# Antibody changes against LigD

The target is DNA polymerase Ligase (LigD) from Nocardioides psychrotolerans: MGQHGAVSVRPVFVLHEHHRPRHHFDLRLEEHGVLRSWAVPKGLPTSSQHDRLAVAVDDHDLDHATYTDEHKEIADHGWWELLDRTDKRSLIELHGTAGARRYALIDTGRDWLVHLTKEQP

The starting antibody Fv, numbered sequentially along each chain: VH: QVQLQQSGPELVKPGASVKMSCKASGYIFTFHHMGWVKQRTGQGLEWIGEINPRRGETYYNEKFKDKATLTADKSSNTAYMQLSSLTSEDSAVYFCARMLSPADPDDSYWGQGTTVTVSS VL: DIELTQSPASLSASVGETVTITCRASGNIDDFLAWYQQKQGKSPQLLVYKASNLADGVPSRFSGSGSGTQYSLKINSLQPEDFGSYYCQHIYQWPPFTFGGGTKLEIK

The two are predicted to dock like this:
């Protein structure tokens, strides 16, 4: 448990775009001193009607949030907020370069899903 | 272009085992489950099971849990299915497929099938 | 496990006719139903996903509909290339992701 009450540190997120070995995205969320990471092969959902696959992958050091190279670029970045969490579902809000978007990260046991919620800030 | 290339036909004796392969290309192998489906001549499609090649986790139809063993080799982008204790009921075409799921409901890719014939 | 009951098991129809194939699930599958076409000696090909969405390259004479436990595939104005077998499959929540028993469509 970090700070009690108001949090002055905004945990970062980054959406990396990879072009090797094949085109895909990685969503990375700062939590507990690391970047928790999911590959999101088709990127974040743009419709509440169509969820996107997320593949949980290894954590990264926080330095990775700004990392780029000739095959990896930053598609979006900013800070994120946990709005609600249950055993299998995290409701999150990503504050990126184009504004805030709210998603559910859902661990189905078989896969993860990213769902664009109908309710948005 | 996603391709799933399956190994060639097998003629085997009752009681033996057979292991067939499914080589994937055109996508990141470790991002998607690989499924297996049985089809006897003139019959319908039966879902056998699937494997998460990243983690090695397997899911089986109860009917096939003692018949089929699914494995994957991440370094060669190849999924395998072994069928054991073969009988004439195991004579069929076996497909590998990158399976639809709630997380991936619209992408379907199938191999060409491997024919297994169990000689009586 | 969810069971899918597909009907009819077989049917014959003439070119130009309209046919409907049904798939009933033993429990709610919340539109997580796919339809496949399989031609003799070939692998299945996806026709419809999420109950009503046509896969890429599928002619508009195919349509899927339904909700809950009752689903249908409709083929308007049958063409000679539409003969073969048709299967529904559910992909609701958790494996096994079972198939319906199939429908063999013969064209006269």
């Amino acid at each position: 448990m970090g700070q009690h009450g108001a949090v002055s540190v905004r945990p970062v997120f980054v959406l990396h775009e990879h072009h090797r070995p094949r085109h895909h995205f990685d969503l990375r969320l700062e939590e507990h001193g690391v970047l928790r990471s999911w590959a999101v092969p088709k990127g974040l959902p743009t419709s509440s009607q169509h969820d996107r696959l997320a593949v949980a992958v290894d954590d990264h050091d926080l330095d990775h949030a700004t990392y780029t190279d000739e095959h990896k670029e930053i598609a979006d970045h900013g800070w994120w907020e946990l709005l609600d969490r249950t055993d299998k579902r995290s409701l999150i809000e990503l504050h990126g370069t184009a504004g805030a978007r709210r998603y559910a990260l859902i661990d189905t046991g078989r896969d993860w899903l990213v769902h664009l919620t109908k309710e948005q800030p | 272009q996603v391709q799933l290339q399956q190994s060639g036909p097998e003629l085997v004796k009752p009681g033996a085992s057979v292991k067939m392969s499914c080589k994937a290309s055109g996508y990141i192998f470790t991002f998607h489950h690989m499924g297996w489906v049985k089809q006897r001549t003139g019959q319908g499609l039966e879902w056998i099971g699937e494997i998460n090649p990243r983690r090695g986790e397997t899911y089986y139809n109860e009917k096939f849990k003692d018949k089929a063993t699914l494995t994957a080799d991440k370094s060669s982008n190849t999924a395998y299915m072994q069928l054991s204790s073969l009988t004439s009921e195991d004579s069929a075409v076996y497909f590998c497929a990158r399976m639809l799921s709630p997380a991936d409901p619209d992408d379907s890719y199938w191999g060409q099938g491997t024919t297994v014939t169990v000689s009586s | 496990d969810i069971e899918l009951t597909q009907s009819p098991a077989s049917l014959s129809a003439s070119v130009g006719e309209t046919v409907t194939i049904t798939c009933r699930a033993s429990g709610n599958i919340d539109d997580f139903l796919a339809w496949y076409q399989q031609k003799q000696g070939k692998s299945p090909q996806l026709l419809v996903y999420k109950a009503s969405n046509l896969a890429d390259g599928v002619p508009s004479r195919f349509s899927g509909s339904g909700s809950g436990t009752q689903y249908s595939l409709k083929i308007n104005s049958l063409q000679p290339e539409d003969f073969g077998s048709y299967y529904c499959q559910h992909i609701y929540q958790w494996p096994p992701f079972t198939f319906g028993g199939g429908t063999k469509l013969e064209i006269k």

All structures and binding effects here come from computation, not measurement.

## Heavy-chain Asp27

Is aspartate in place of heavy-chain Tyr27 likely to hurt binding?

Prediction: Yes, severely. This CDR-H1 position goes from grazing target Arg22 to packing against it, but the pose shifts. Despite new contacts elsewhere, heavy-chain Ile28 loses target Arg22 and His24, and heavy-chain Phe31 loses target Val55. The tyrosine may support the loop's shape.

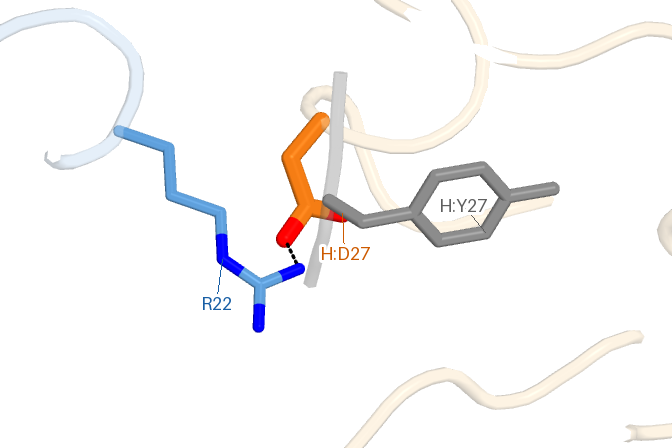
Aspartate (orange) in place of heavy-chain Tyr27 (gray), with target Arg22 (blue). These views use one predicted model apiece and draw its polar contacts as dashes; some don't hold up in repeat predictions, and the text doesn't count them.

## Heavy-chain Asn57 and Arg59

True or false: asparagine in place of heavy-chain Glu57, with arginine in place of Tyr59, changes binding very little.

Prediction: False; binding improves, and this candidate becomes the working design. The CDR-H2 contacts do not explain why: position 57 makes no steady contact, and 59 still only brushes target Gly109 and Arg110. Arg110 even loses heavy-chain His33's hydrogen bond and light-chain Pro95's packing.

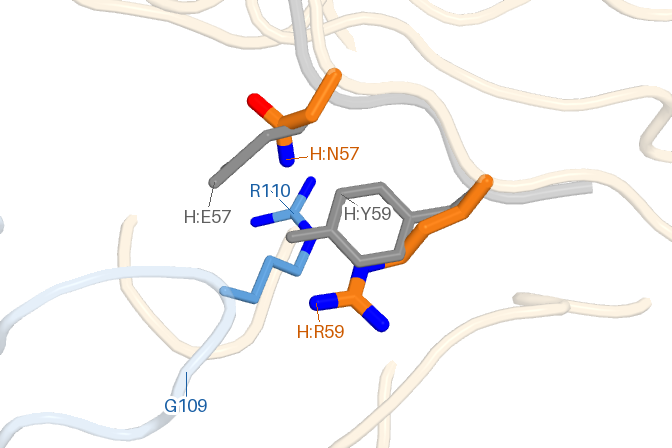
Heavy-chain Asn57 and Arg59, with target Gly109 and Arg110.

## Heavy-chain Tyr28 and Tyr59

Is binding worse or better with tyrosine in place of both heavy-chain Ile28 and Arg59?

Prediction: Much worse, with no reliable pose. Ile28 packs against target Pro21, Arg22 and His24, where a larger ring may not fit, though the reversal at 59 could contribute.

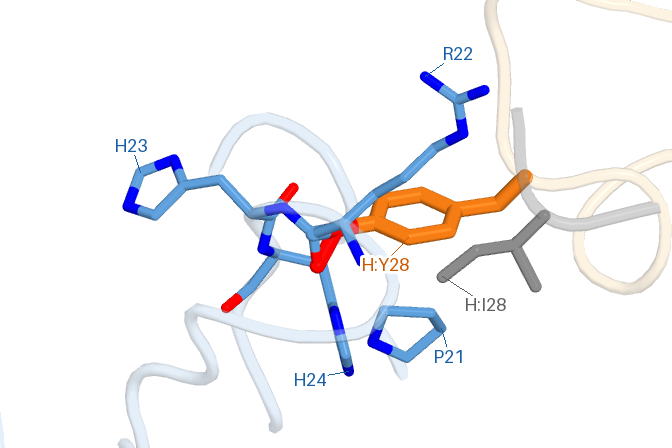
Heavy-chain Tyr28, with target Pro21, Arg22, His23 and His24.

## Heavy-chain Tyr32

Suppose tyrosine is introduced in place of heavy-chain His32. What happens to binding?

Prediction: It likely improves, and the change is kept. In CDR-H1, histidine only grazes target Leu53, whereas tyrosine packs against both Pro41 and Leu53. The larger ring probably covers these nonpolar side chains better.

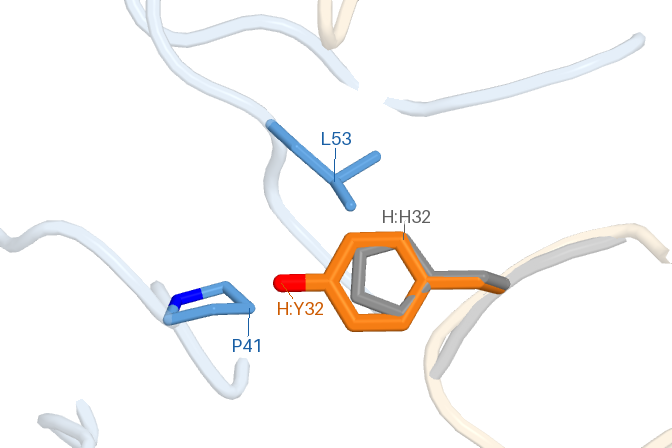
Heavy-chain Tyr32, with target Pro41 and Leu53.

## Heavy-chain Glu30 and Pro100, light-chain Trp32

Does binding suffer with glutamate in place of heavy-chain Thr30, proline in place of heavy-chain Leu100 and tryptophan in place of light-chain Phe32?

Prediction: No, it should improve, and all three join the working design. Contacts offer no explanation, as none of the new residues steadily touches the target. Thr30's slight contact with target Val55 disappears, heavy-chain Ala103 leaves target Asp111, and heavy-chain Asp106 and Asp107 lose their salt bridges to target Lys42.

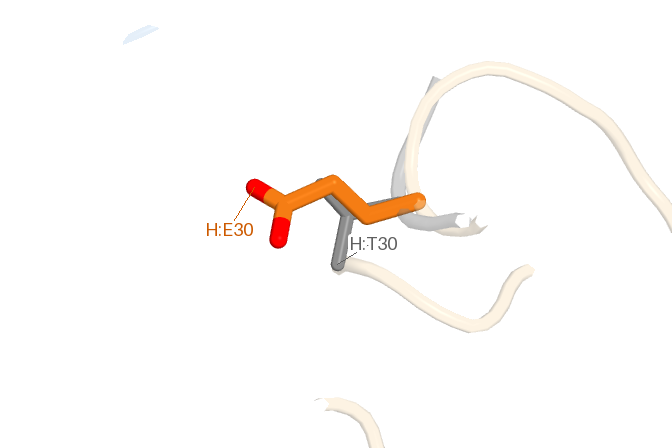
Heavy-chain Glu30, with no target residue close enough to draw.

## Heavy-chain Tyr50

True or false: tyrosine in place of heavy-chain Glu50 makes little difference to binding.

Prediction: False; binding deteriorates sharply. A salt bridge from CDR-H2 to target Arg110 becomes mere packing, and light-chain Phe97 loses that arginine too. A neutral ring seems a poor substitute for the opposite charge.

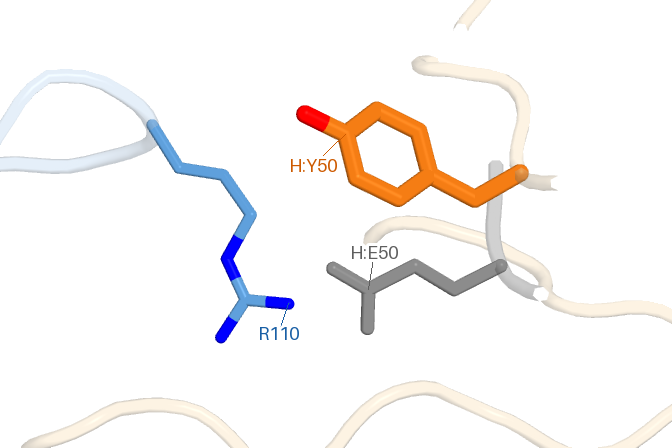
Heavy-chain Tyr50, with target Arg110.

## Heavy-chain His103

Is binding worse or better with histidine in place of heavy-chain Ala103?

Prediction: Neither; it is about the same, so alanine stays. This CDR-H3 position keeps target Leu53, adds packing against Arg52, Asp111 and Leu113, and hydrogen-bonds to Asp111. The cost of burying polar groups may offset these gains.

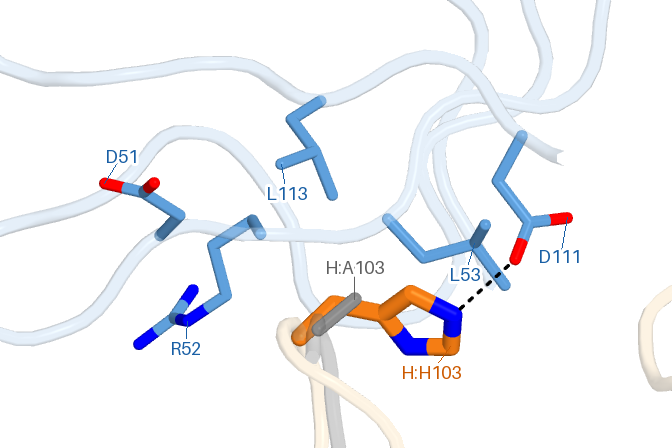
Heavy-chain His103, with target Arg52, Leu53, Asp111 and Leu113.

## Heavy-chain Asn31 and Tyr33, light-chain Gln94

What happens with asparagine in place of heavy-chain Phe31, tyrosine in place of heavy-chain His33 and glutamine in place of light-chain Trp94?

Prediction: Binding probably weakens greatly, and no dependable pose emerges. Phe31 covers target His24, Ala39, Pro41 and Val55; His33 meets target Arg110; Trp94 lies along target Thr108, Gly109 and Arg110. Trading two large rings for polar amides plausibly sacrifices packing, but no change is isolated.

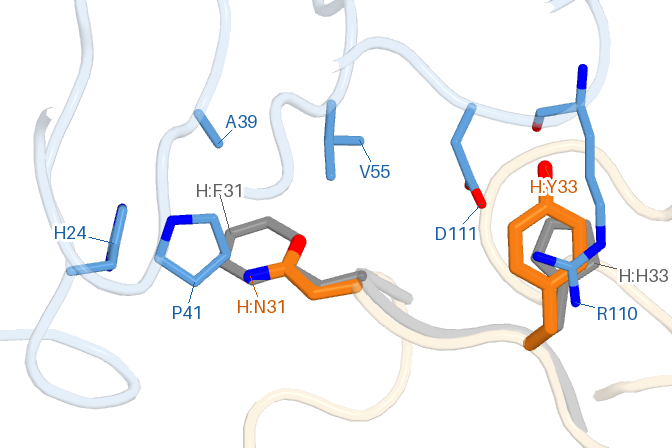
Heavy-chain Asn31 and Tyr33 laid onto the earlier pose, with target His24, Ala39, Pro41, Val55 and Arg110.

## Heavy-chain Tyr28 and Ile32

Is tyrosine in place of heavy-chain Ile28, with isoleucine in place of Tyr32, likely to hurt?

Prediction: Yes, badly, leaving the pose uncertain. Both original residues pack against the target, Ile28 around Arg22 and Tyr32 against Pro41 and Leu53. Shape may matter as much as hydrophobicity, though Tyr28 is never tested alone.

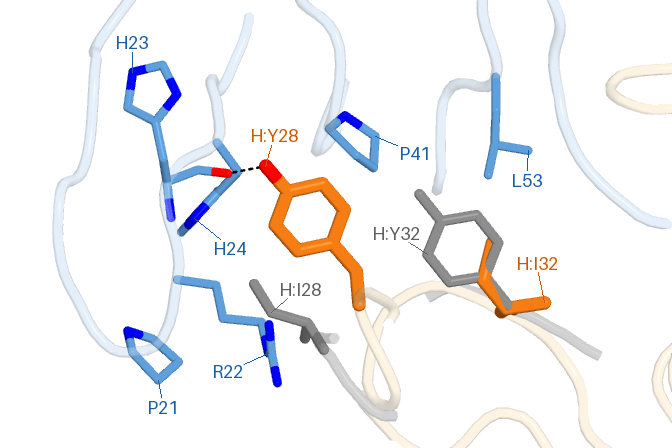
Heavy-chain Tyr28 and Ile32, with target Pro21, Arg22, His24, Pro41 and Leu53.

## Heavy-chain Tyr26

True or false: tyrosine in place of heavy-chain Gly26 barely alters binding.

Prediction: True, and glycine stays. A glancing CDR-H1 contact with target Arg22 becomes packing, which may be worth little against a flexible loop arginine.

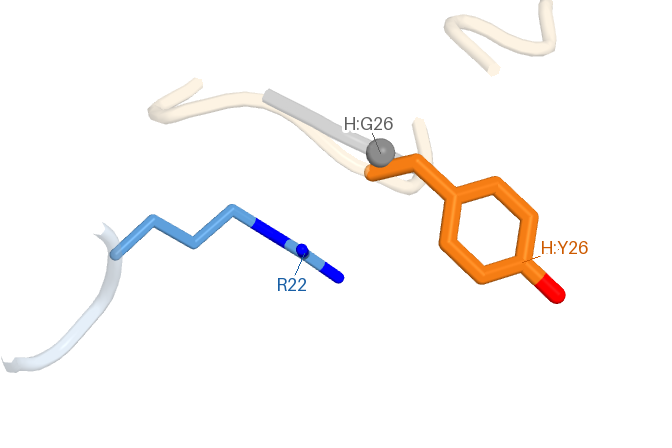
Heavy-chain Tyr26, with target Arg22.

## Heavy-chain Pro26 and Asn32, light-chain Ala95

Is binding worse or better with proline in place of heavy-chain Gly26, asparagine in place of heavy-chain Tyr32 and alanine in place of light-chain Pro95?

Prediction: Far worse, without a trustworthy pose. Gly26 and Pro95 only skim target Arg22 and Arg110 respectively, but exchanging them could reshape their loops. Asparagine also removes the ring covering target Pro41 and Leu53. Any of these could be responsible.

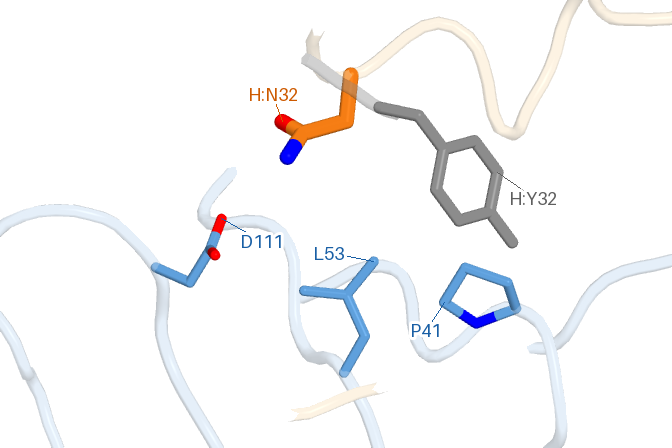
Heavy-chain Asn32 laid onto the earlier pose, with target Pro41, Leu53 and Asp111.

## Heavy-chain Tyr59 and Arg102, light-chain Tyr97

Suppose we put tyrosine in place of heavy-chain Arg59, arginine in place of heavy-chain Pro102 and tyrosine in place of light-chain Phe97. How does binding respond?

Prediction: Probably little change, and the working design stands. Position 59, by now packing against target Arg110, retreats to a light touch. Arg102 gains target Leu113, and Tyr97 preserves the ring against target Arg110. Small effects may cancel.

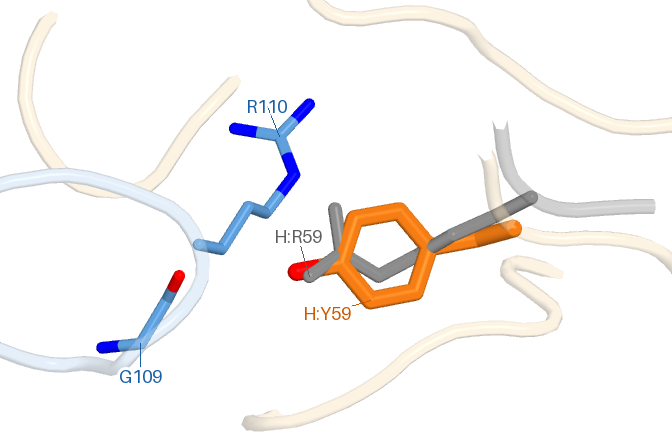
Heavy-chain Tyr59, with target Gly109 and Arg110.

## Heavy-chain Arg27

Would arginine in place of heavy-chain Tyr27 harm the interaction?

Prediction: Yes, greatly, and no reliable pose is found. Tyr27 hardly meets target Arg22. Charge repulsion is possible, but aspartate also fares poorly, so lost loop support better fits both outcomes.

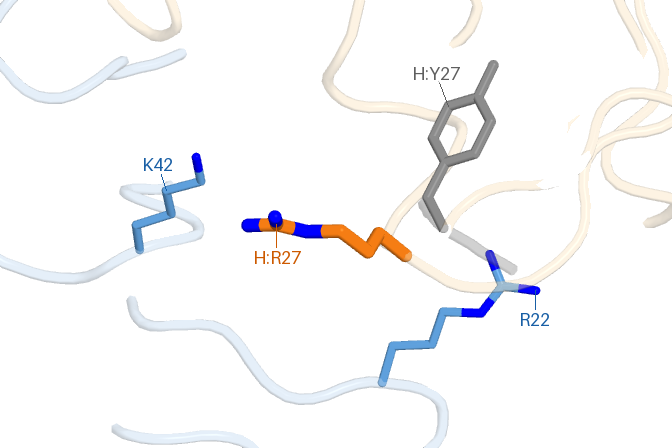
Heavy-chain Arg27, with target Arg22 and Lys42.

## Heavy-chain Ile50 and Ile59

True or false: isoleucine in place of both heavy-chain Glu50 and Arg59 leaves binding much as it is.

Prediction: False; binding drops steeply. The salt bridge and packing these positions make with target Arg110 vanish. In a different pose, Ile50 packs against target Ala98 and Ile59 grazes it. The charge pair may help locate the antibody.

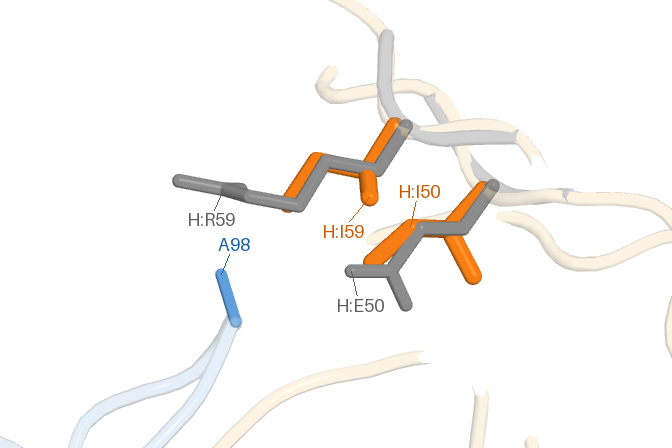
Heavy-chain Ile50 and Ile59 near target Ala98, with the old binder laid onto the new pose.

## Heavy-chain Tyr104

Is binding worse or better with tyrosine in place of heavy-chain Asp104?

Prediction: Much worse, with the pose unresolved. Asp104 supplies CDR-H3's remaining salt bridge to target Lys42, which a bulky, neutral ring presumably cannot replace.

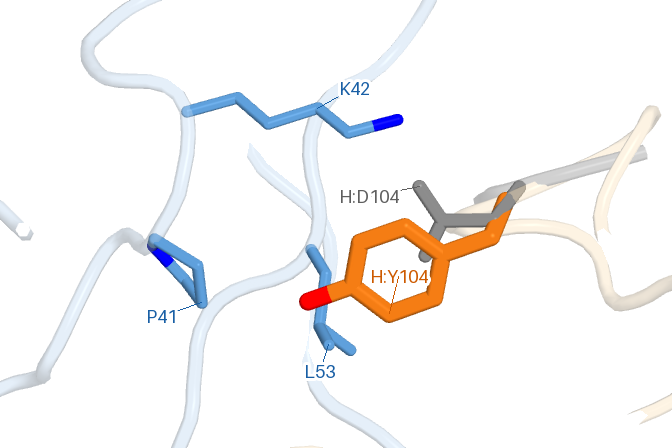
Heavy-chain Tyr104 laid onto the earlier pose, with target Pro41, Lys42 and Leu53.

## Heavy-chain Val27 and Gln33, light-chain Asn97

What follows from valine in place of heavy-chain Tyr27, glutamine in place of heavy-chain His33 and asparagine in place of light-chain Phe97?

Prediction: Binding probably weakens markedly. Val27 still grazes target Arg22. Gln33 adds hydrogen bonds to target Asp111 and Arg110's backbone, and heavy-chain Asp107 regains target Lys42. However, Asn97 leaves target Arg110, light-chain Trp94 loses target Gly109, and heavy-chain Arg98 brings a like charge near target Arg110. These costs, or losing Tyr27, may outweigh the gains.

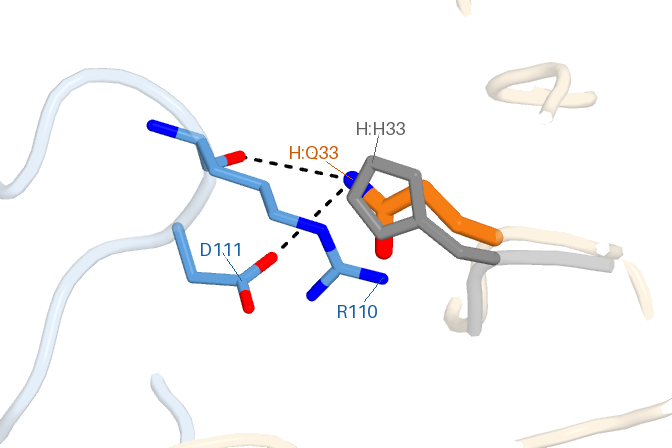
Heavy-chain Gln33, with target Arg110 and Asp111.

## Heavy-chain Trp27, Asp50 and Tyr54

Does binding suffer with tryptophan in place of heavy-chain Tyr27, aspartate in place of Glu50 and tyrosine in place of Arg54?

Prediction: Yes, heavily. Trp27 still only brushes target Arg22. Asp50, apparently too short, loses target Arg110, as does light-chain Phe97. Tyr54 keeps target Val57 but trades Arg54's salt bridge with target Asp58 and hydrogen bond to Ala56's backbone for a bond to Asp58's backbone. Heavy-chain Arg55 takes over the bridge. The individual effects cannot be separated.

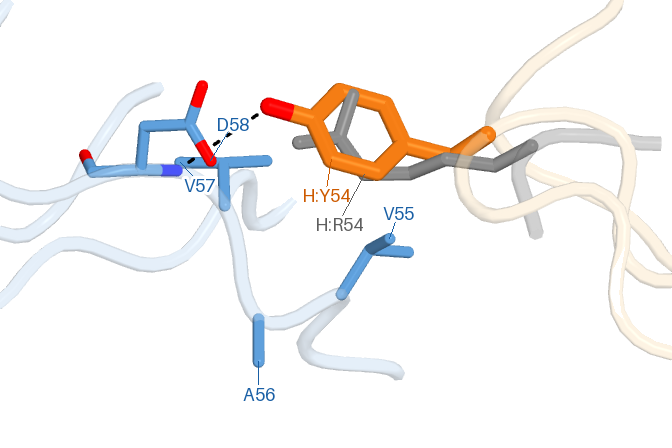
Heavy-chain Tyr54, with target Val55, Ala56, Val57 and Asp58.

## What this target wants

The best design carries heavy-chain Glu30, Tyr32, Asn57, Arg59 and Pro100, plus light-chain Trp32. It has a confidently modelled interface and is predicted to bind far better than the start.

Its sequence: VH: QVQLQQSGPELVKPGASVKMSCKASGYIFEFYHMGWVKQRTGQGLEWIGEINPRRGNTRYNEKFKDKATLTADKSSNTAYMQLSSLTSEDSAVYFCARMPSPADPDDSYWGQGTTVTVSS VL: DIELTQSPASLSASVGETVTITCRASGNIDDWLAWYQQKQGKSPQLLVYKASNLADGVPSRFSGSGSGTQYSLKINSLQPEDFGSYYCQHIYQWPPFTFGGGTKLEIK

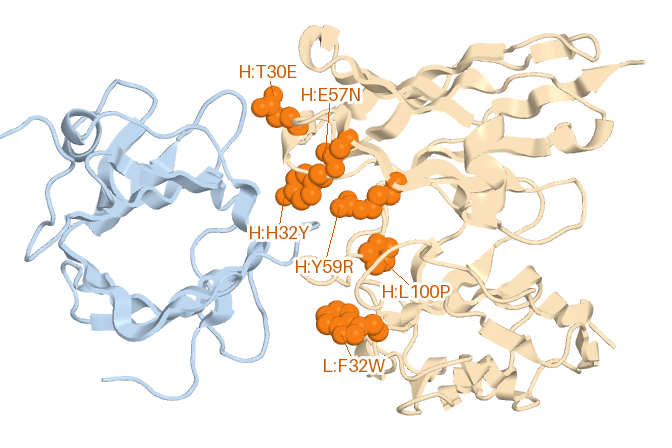
The final complex, with the target pale blue, the binder pale orange and changed side chains as orange spheres.

The predictions favor nonpolar packing from CDR-H1: heavy-chain Ile28 against target Pro21, Arg22 and His24, and the rings of heavy-chain Phe31 and Tyr32 over the patch spanning target Ala39, Pro41, Leu53 and Val55. Tyr32 is the only improvement shown by a single change.

They also favor opposite charges with enough reach: heavy-chain Glu50 for target Arg110, heavy-chain Asp104 for target Lys42 and, less certainly, heavy-chain Arg54 for target Asp58. Heavy-chain His33 and Arg59 and light-chain Trp94 and Phe97 supply packing around Arg110.

They argue against removing those charges, shrinking the interface rings or replacing heavy-chain Tyr27, despite its minimal contact. Larger side chains at heavy-chain 26 and 103 add contacts without a predicted gain.